# Fitting a minibinder to a helical face of RecX

This site on the regulatory protein RecX from Eubacteriales poses a problem of mixed chemistry. Aromatic and aliphatic side chains lie beside charged groups, so a binder must cover greasy surface without stranding polar atoms. All structures and binding outcomes here were predicted computationally rather than measured.

Target sequence: MQNRQRAKSHKQPTTYSAFDTAIYYLTFRDRSRKELCDKLAEKGYEEAEIAEAVEKLMSYGYIDDERYASSYIRNQMRAKGRRRITMELSGKGVDSEMTRELCMELVPDEAETIYDLLERRYGNLDFSDEGQMRRMYSFFARRGFKYEDIRRAVSEYRKNIEKI

Starting 85-residue binder: MSEERKELLPILREFLVRFEKYVAENGGASSPDVRPRTERAYRFLLGVLNNLKNGDDDDSPPTKDLKRIFEILEDLATNFRFDDR

Co-folded model of the target and the binder:
């Protein structure tokens, strides 16, 4: 075993290239270009090798920020407003204008989303209780829903409950 | 189509048949409780298959890269890296 004398002189590079490792990471879930680059950098790959691997995978269609953002929006749009989703995707390195356009295309009237959440979470809401109303508006505001959409959904919800 | 692609196609198709059989035996793969990673790996492999079938277009991925992607996914599946038996 001359292992330790020859191995002692040099650290062997990993047997997996940045390209190999990127494929491995993509098997877990779709990822934005930025997220994948960051994970490869954390693993210790050099920037030039990362860039080459990621550019190949983008050209092959295995990395696509538009596809990533579309999936993210579809998964989140029933729980979050466009403002919050845009901010989250920006943190993942997705272009903000692209996110905005995708939200306009994919997300229906947000008032309908708010209405559905009102039915599930606020079935016992007392419309005369100022504290409950403020907490409910804060809940939706923090999730990135616009005040006008919240107001419209609450008005419609109240109307339907008072009718029977 | 290159000779190497012609050799890879039947190997990949046989692996995909085995993979589809596995998915079917686990009671259908449409629900959220199916392992998402298994579905992703399957879609990745379908992508490799489609690229191999599309010939040697200048814009298509090189056979070397397609082969490497397949090897990585095959190794993951063979080592039961997908929660599956």
């Amino acid at each position: 075993m001359q292992n330790r004398q020859r191995a002692k002189s040099h650290k062997q590079p990993t047997t997996y290239s940045a390209f190999d490792t990127a494929i491995y990471y993509l098997t877990f879930r779709d990822r934005s270009r930025k997220e994948l680059c960051d994970k490869l950098a954390e693993k210790g790959y050099e920037e030039a090798e990362i860039a080459e691997a990621v550019e190949k995978l983008m050209s092959y269609g295995y990395i696509d920020d538009e596809r990533y953002a579309s999936s993210y929006i579809r998964n989140q749009m029933r729980a979050k407003g466009r403002r919050r989703i845009t901010m989250e995707l920006s943190g993942k390195g997705v272009d903000s204008e692209m996110t905005r356009e995708l939200c306009m295309e994919l997300v229906p009237d947000e008032a309908e989303t708010i209405y559905d959440l009102l039915e599930r979470r606020y079935g016992n809401l007392d419309f005369s209780d100022e504290g409950q109303m403020r907490r409910m508006y804060s809940f939706f505001a923090r999730r990135g829903f616009k005040y006008e959409d919240i107001r419209r959904a609450v008005s419609e919800y109240r109307k339907n409950i008072e009718k029977i | 189509m290159s000779e190497e692609r012609k050799e890879l196609l039947p190997i990949l198709r046989e692996f995909l048949v085995r993979f589809e059989k596995y998915v079917a035996e686990n009671g259908g793969a449409s629900s959220p409780d199916v392992r998402p990673r298994t579905e992703r790996a399957y879609r990745f492999l379908l992508g490799v298959l489609n690229n191999l079938k599309n010939g040697d277009d200048d814009d298509s991925p090189p056979t070397k890269d397609l082969k490497r992607i397949f090897e990585i996914l095959e190794d993951l599946a063979t080592n039961f890296r997908f929660d599956d038996r």

Binder helices 2 and 3 and a loop between them formed the starting interface. Each candidate was made from the current lead, the best design at that point. Target residues are labelled RecX; all others belong to the binder.

## The interface arginines and the loop

The first candidate was Arg37→His + Leu66→Phe + Arg68→Ser. Arg37 had rested on RecX Phe28, Leu66 had no steady partner, and Arg68 had touched RecX Phe19 and salt-bridged RecX Asp20. Predicted affinity fell sharply. No reliable binding mode emerged, perhaps partly because serine could not preserve the salt bridge.

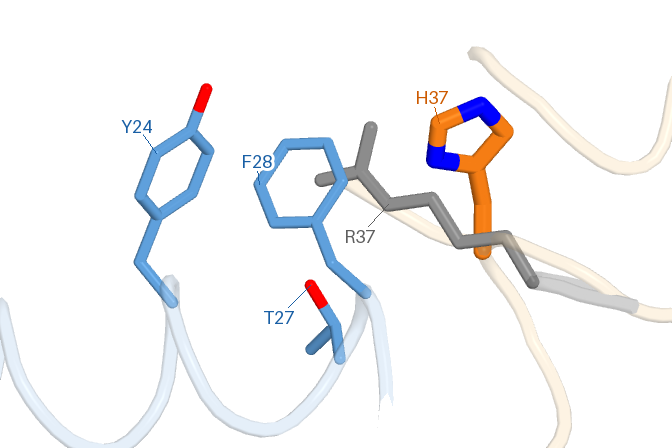
Arg37→His is overlaid on the earlier pose near RecX Tyr24, Thr27 and Phe28, with the old side chain gray, the new one orange and target residues blue. Each close-up shows one of several predicted models, with close polar atoms joined by dashes; the text follows the consensus of the predictions, so the two can differ.

Ser30→Ile + Pro61→Glu changed a noncontacting serine and a loop proline lying against RecX Tyr60. It was a predicted downgrade to binding. The binder shifted: Glu61 met RecX Tyr24 and salt-bridged RecX Lys43, Ile30 stayed unengaged, and Leu76 left RecX Thr27. The new charge pair apparently did not repay the lost packing.

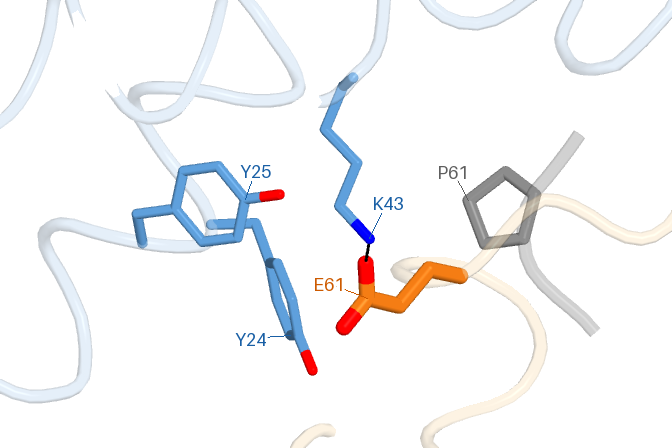
Pro61→Glu is shown in the new pose with RecX Tyr24, Tyr25 and Lys43.

In Arg40→Tyr + Pro62→Ala, the arginine had hydrogen-bonded to the RecX Leu26 backbone and touched RecX Arg29 and Asp30, while the proline had met RecX Tyr60. The modelled interaction suffered badly. Placement became uncertain, and either lost side chain could have been responsible.

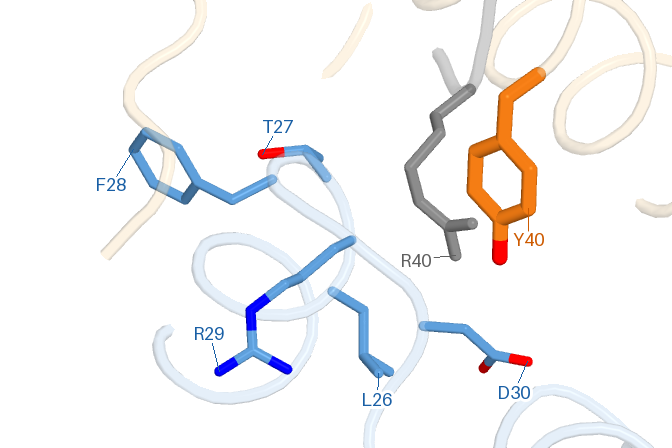
Arg40→Tyr is overlaid on the earlier pose near RecX Leu26, Arg29 and Asp30.

## Helix 3 and the edge at RecX Phe28

Asn51→Trp + Pro61→Leu + Ile69→Arg replaced an asparagine grazing RecX Tyr62, the proline on RecX Tyr60, and an isoleucine nestled among RecX Phe19, Ile23 and Tyr62. Computed affinity dropped steeply. No convincing complex formed, plausibly because a charge at position 69 is costly to bury.

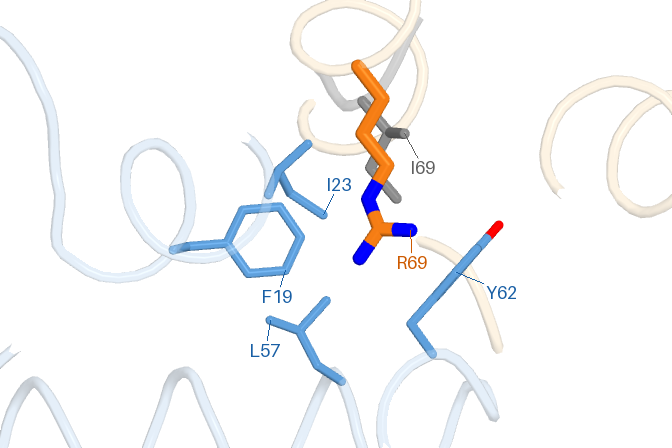
Ile69→Arg is overlaid on the earlier pose near RecX Phe19, Ile23 and Tyr62.

Arg37→Ala + Leu76→Met altered the partner of RecX Phe28 and a leucine touching RecX Tyr24 and Thr27. This was a step down in predicted binding. In a shifted pose, Ala37 met RecX Thr27 and Arg29, and Met76 added RecX Phe28. However, Phe44 left RecX Leu26 and Thr27, and Arg40 approached RecX Arg67, suggesting that lost packing and charge repulsion outweighed the gains.

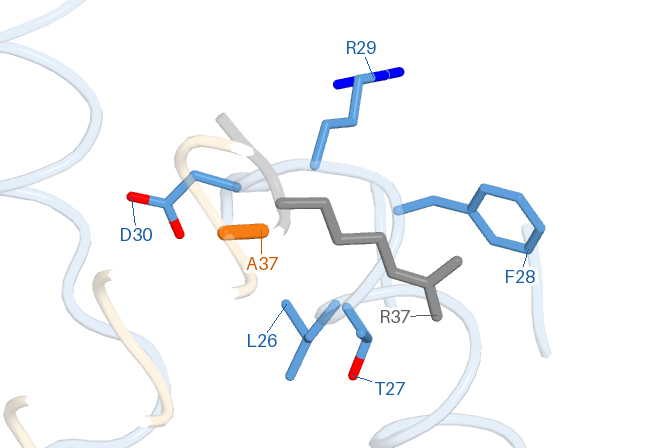
Arg37→Ala is shown in the new pose with RecX Thr27, Phe28 and Arg29.

Arg37→Tyr + Asp65→Asn changed the same arginine and an aspartate that had touched RecX Phe19, salt-bridged RecX Lys56 and hydrogen-bonded to RecX Tyr60. The predicted interaction weakened greatly, leaving no dependable pose. Asparagine keeps aspartate's shape but not its charge, so the missing salt bridge may have contributed.

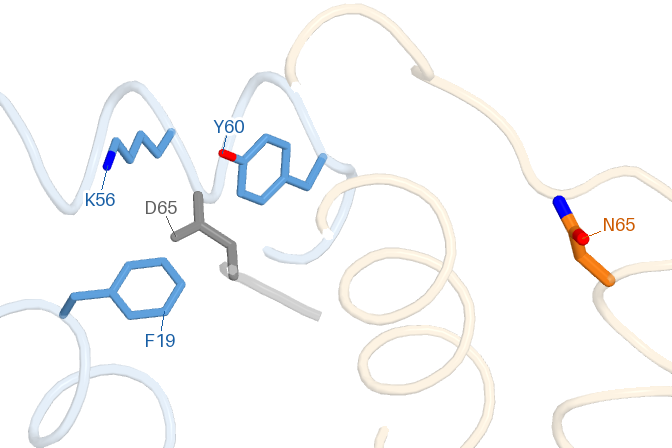
Asp65→Asn is overlaid on the earlier pose near RecX Phe19, Lys56 and Tyr60.

Arg40→Ile + Arg68→Glu + Leu76→Trp replaced partners of RecX Leu26, Asp20 and Tyr24, respectively. Expected affinity went far down, and the binder could not be placed reliably. Glu68 may have repelled RecX Asp20, and isoleucine offered no side-chain hydrogen bond.

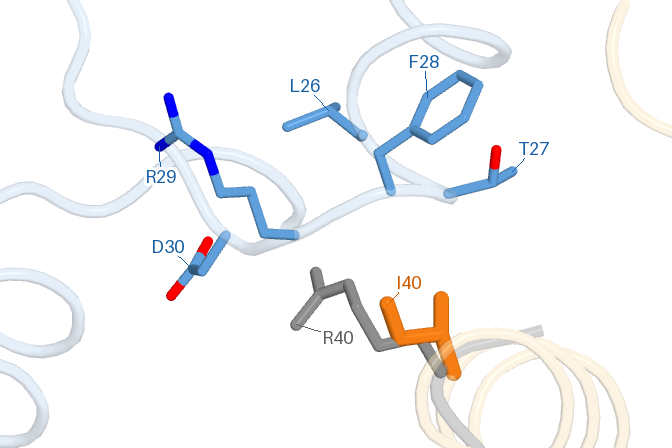
Arg40→Ile is overlaid on the earlier pose near RecX Leu26, Arg29 and Asp30.

Arg37→Asn + Gly47→Asn changed the arginine on RecX Phe28 and a glycine skimming RecX Tyr62. The pair was roughly neutral for predicted binding and was not kept. Neither asparagine made steady contact, and the shifted binder lost Arg40's hydrogen bond. New packing of Pro61 against RecX Tyr62, and of Phe82 against RecX Tyr16 and Tyr24, may have compensated.

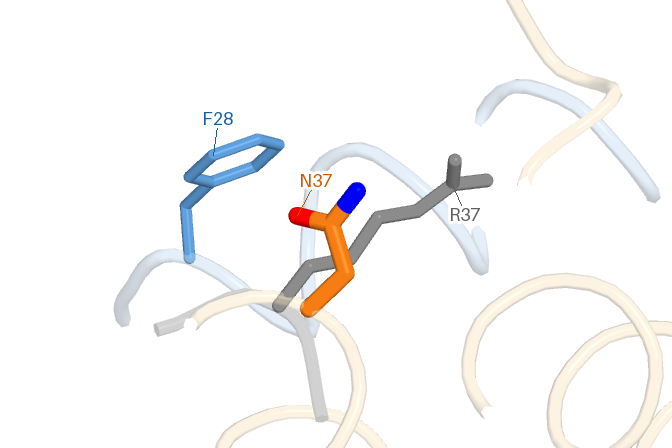
Arg37→Asn is shown in the new pose with RecX Phe28.

Arg37→Met + Ile69→Val again replaced that arginine and shortened the isoleucine among RecX Phe19, Ile23 and Tyr62. The computed interaction suffered heavily. Met37 still touched RecX Phe28, but Val69 no longer reached RecX Tyr62. An underfilled hydrophobic patch was a plausible cause, although neither change was tested alone.

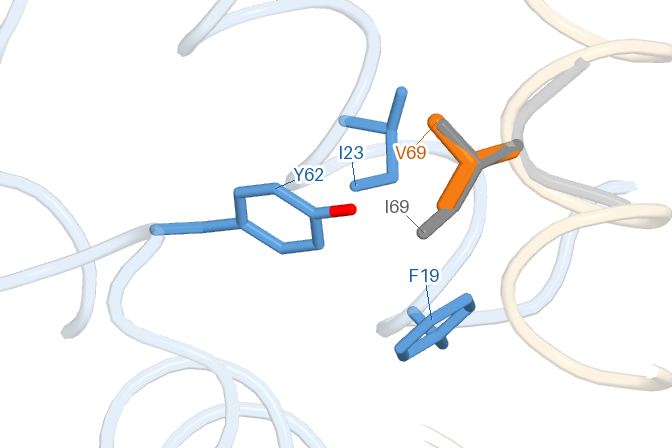
Ile69→Val is shown with RecX Phe19, Ile23 and Tyr62.

Arg40→Gln + Arg68→Asn + Ile69→Asn put amides in place of the partners of RecX Leu26, RecX Asp20 and that hydrophobic patch. Predicted affinity plunged. No trustworthy pose remained, possibly because a salt bridge and nonpolar packing were removed together.

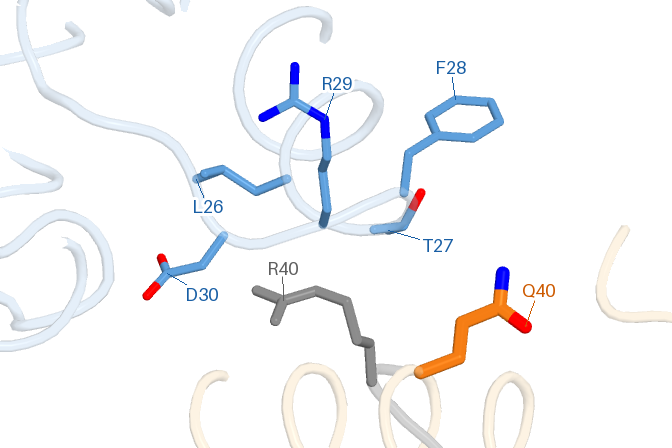
Arg40→Gln is overlaid on the earlier pose near RecX Leu26, Arg29 and Asp30.

## Helix 2 against RecX Tyr62

In Phe44→Arg + Val48→Tyr + Ile72→Arg, the phenylalanine had covered RecX Leu26, Thr27 and Tyr62, the valine had brushed RecX Tyr62, and the isoleucine had met RecX Asp20 and Ile23. This was a major downgrade to modelled binding. The pose was unresolved, perhaps because two new charges faced largely nonpolar surface.

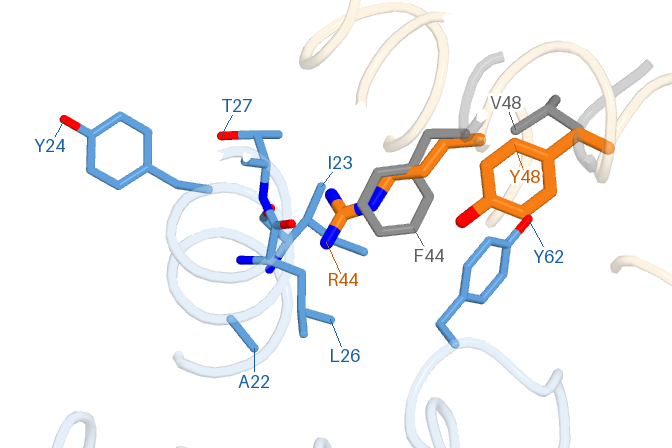
Phe44→Arg + Val48→Tyr is overlaid on the earlier pose near RecX Leu26, Thr27 and Tyr62.

Gly47→Leu + Val48→Leu enlarged two residues that had only grazed RecX Tyr62. The predicted interaction benefited, and this candidate became the current lead. Leu47 lay against RecX Gly61 and Tyr62, the backbones of Leu48 and Phe44 hydrogen-bonded to RecX Tyr62, and Asn51 bonded to the RecX Tyr60 backbone. Leucine probably improved the fit and steadied the helix, enough to offset Arg43 nearing the like-charged RecX Arg67.

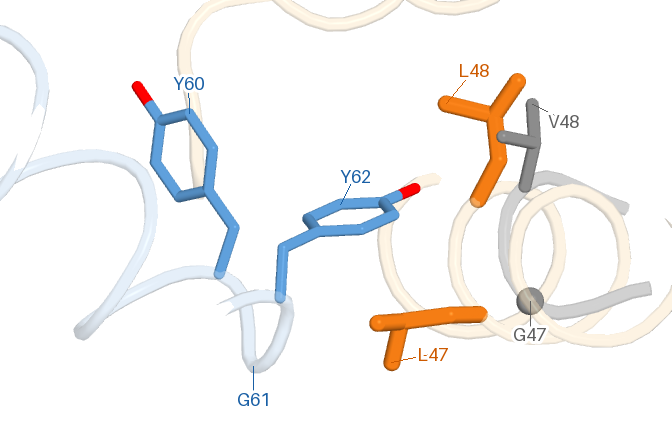
Gly47→Leu + Val48→Leu is shown with RecX Tyr60, Gly61 and Tyr62.

## The two helical faces and their flanks

Leu66→Phe + Glu74→Arg changed two helix 3 residues without steady target contacts. Modelled affinity fell far below that of the new lead. The binder had no reliable placement, a result the contacts did not explain.

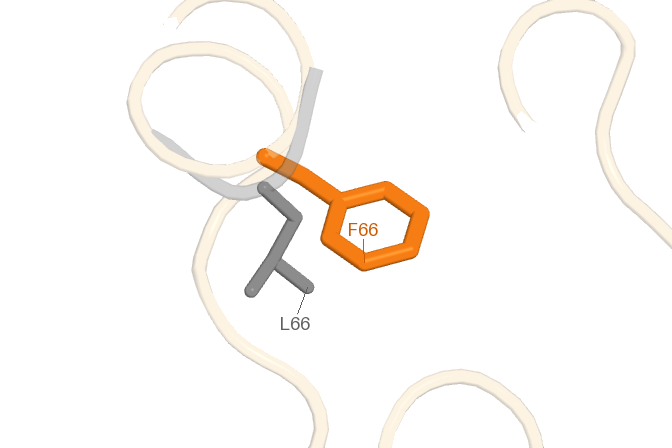
Leu66→Phe is shown with no target residue close enough to be drawn.

In Arg40→Gln + Asn51→Leu + Asn79→Ala, Arg40 had touched RecX Thr27, Arg29 and Asp30, Asn51 had bonded to the RecX Tyr60 backbone, and Asn79 had no steady partner. The set was a severe setback for predicted binding. No clear pose emerged, and leucine's inability to replace the Asn51 hydrogen bond may have contributed.

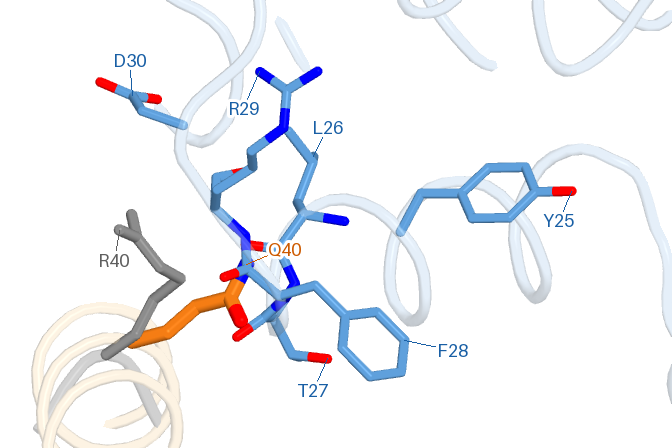
Arg40→Gln is overlaid on the earlier pose near RecX Thr27, Arg29 and Asp30.

Arg68→Ile + Asp75→Trp replaced the arginine engaging RecX Phe19 and Asp20, along with a noncontacting aspartate. The modelled interaction deteriorated sharply, and its geometry became uncertain. Loss of the salt bridge was again a likely factor.

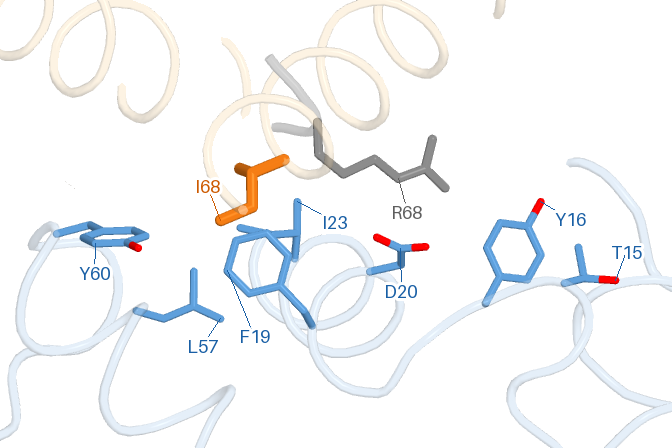
Arg68→Ile is overlaid on the earlier pose near RecX Phe19 and Asp20.

Ala41→Ile + Phe44→Gln + Leu66→Phe changed two noncontacting residues and the phenylalanine covering RecX Leu26, Thr27 and Tyr62. Predicted affinity rose, making this the current lead. Ile41 reached RecX Thr27, Phe66 met RecX Tyr60, and Arg43 no longer sat near RecX Arg67. Gln44 kept the contacts with RecX Thr27 and Tyr62 and hydrogen-bonded to the RecX Leu26 backbone. Added packing around a satisfied polar group probably helped, but no change was isolated, and Phe66 had also appeared in two much poorer candidates.

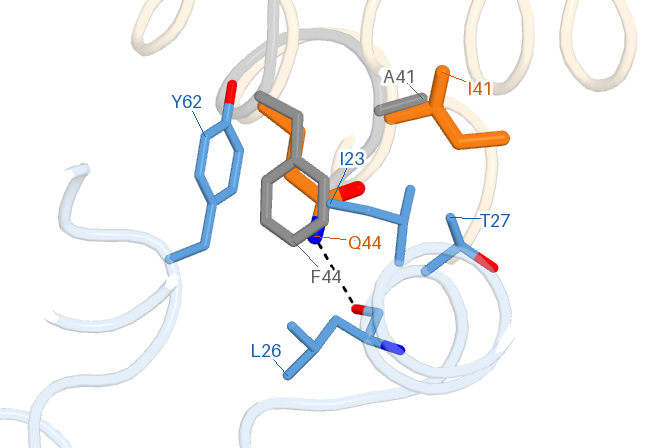
Phe44→Gln + Ala41→Ile is shown with RecX Ile23, Leu26, Thr27 and Tyr62.

Arg68→Tyr + Ile72→Asn replaced the salt-bridge partner of RecX Asp20 and the isoleucine against RecX Asp20 and Ile23. It was a large downgrade to expected binding. No credible pose remained, plausibly because charge pairing and hydrophobic cover were both lost.

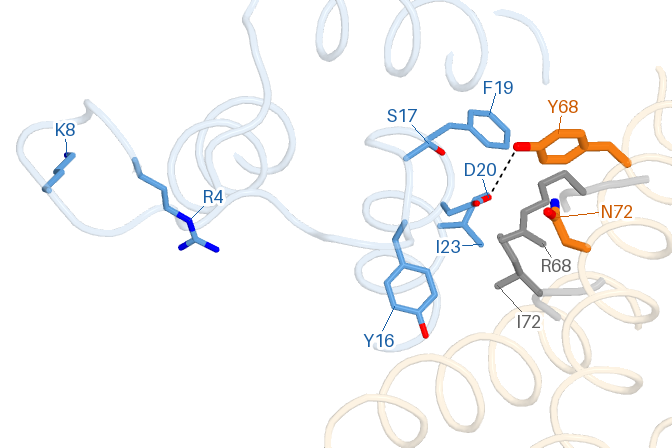
Arg68→Tyr + Ile72→Asn is shown with RecX Phe19, Asp20 and Ile23.

## What this surface asks of a binder

The best design carried Ala41→Ile + Phe44→Gln + Gly47→Leu + Val48→Leu + Leu66→Phe. Its interface was modelled with confidence, and its predicted binding was far better than the starting design's.

Final sequence: MSEERKELLPILREFLVRFEKYVAENGGASSPDVRPRTERIYRQLLLLLNNLKNGDDDDSPPTKDFKRIFEILEDLATNFRFDDR

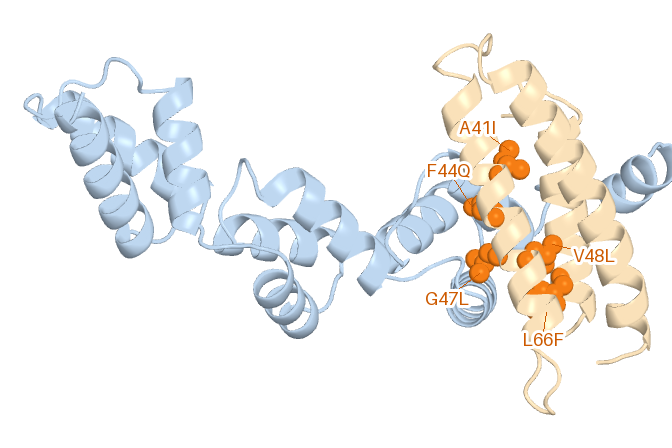
The final complex is shown with the target pale blue, the binder pale orange and side chains that differ from the start as orange spheres.

On helix 3, the predictions favored nonpolar side chains: Ile69 and Ile72 around RecX Ile23, and Leu76 on RecX Tyr24 and Thr27. Complementary charges bordered them, with Asp65 facing RecX Lys56 and Arg68 facing RecX Asp20. Phe66 reached RecX Tyr60 but was favored in only one combination.

On helix 2, they favored aliphatic bulk at positions 41, 47 and 48, near RecX Thr27 and Tyr62, together with amides at 44 and 51 that bonded to the target backbone. Arg40 was best retained, whereas Arg37 was replaceable in one pairing.

The predictions argued against removing either salt bridge, shortening Ile69, or putting polar or charged residues at 69 or 72. Because every candidate combined changes, these preferences for individual positions remain inferences.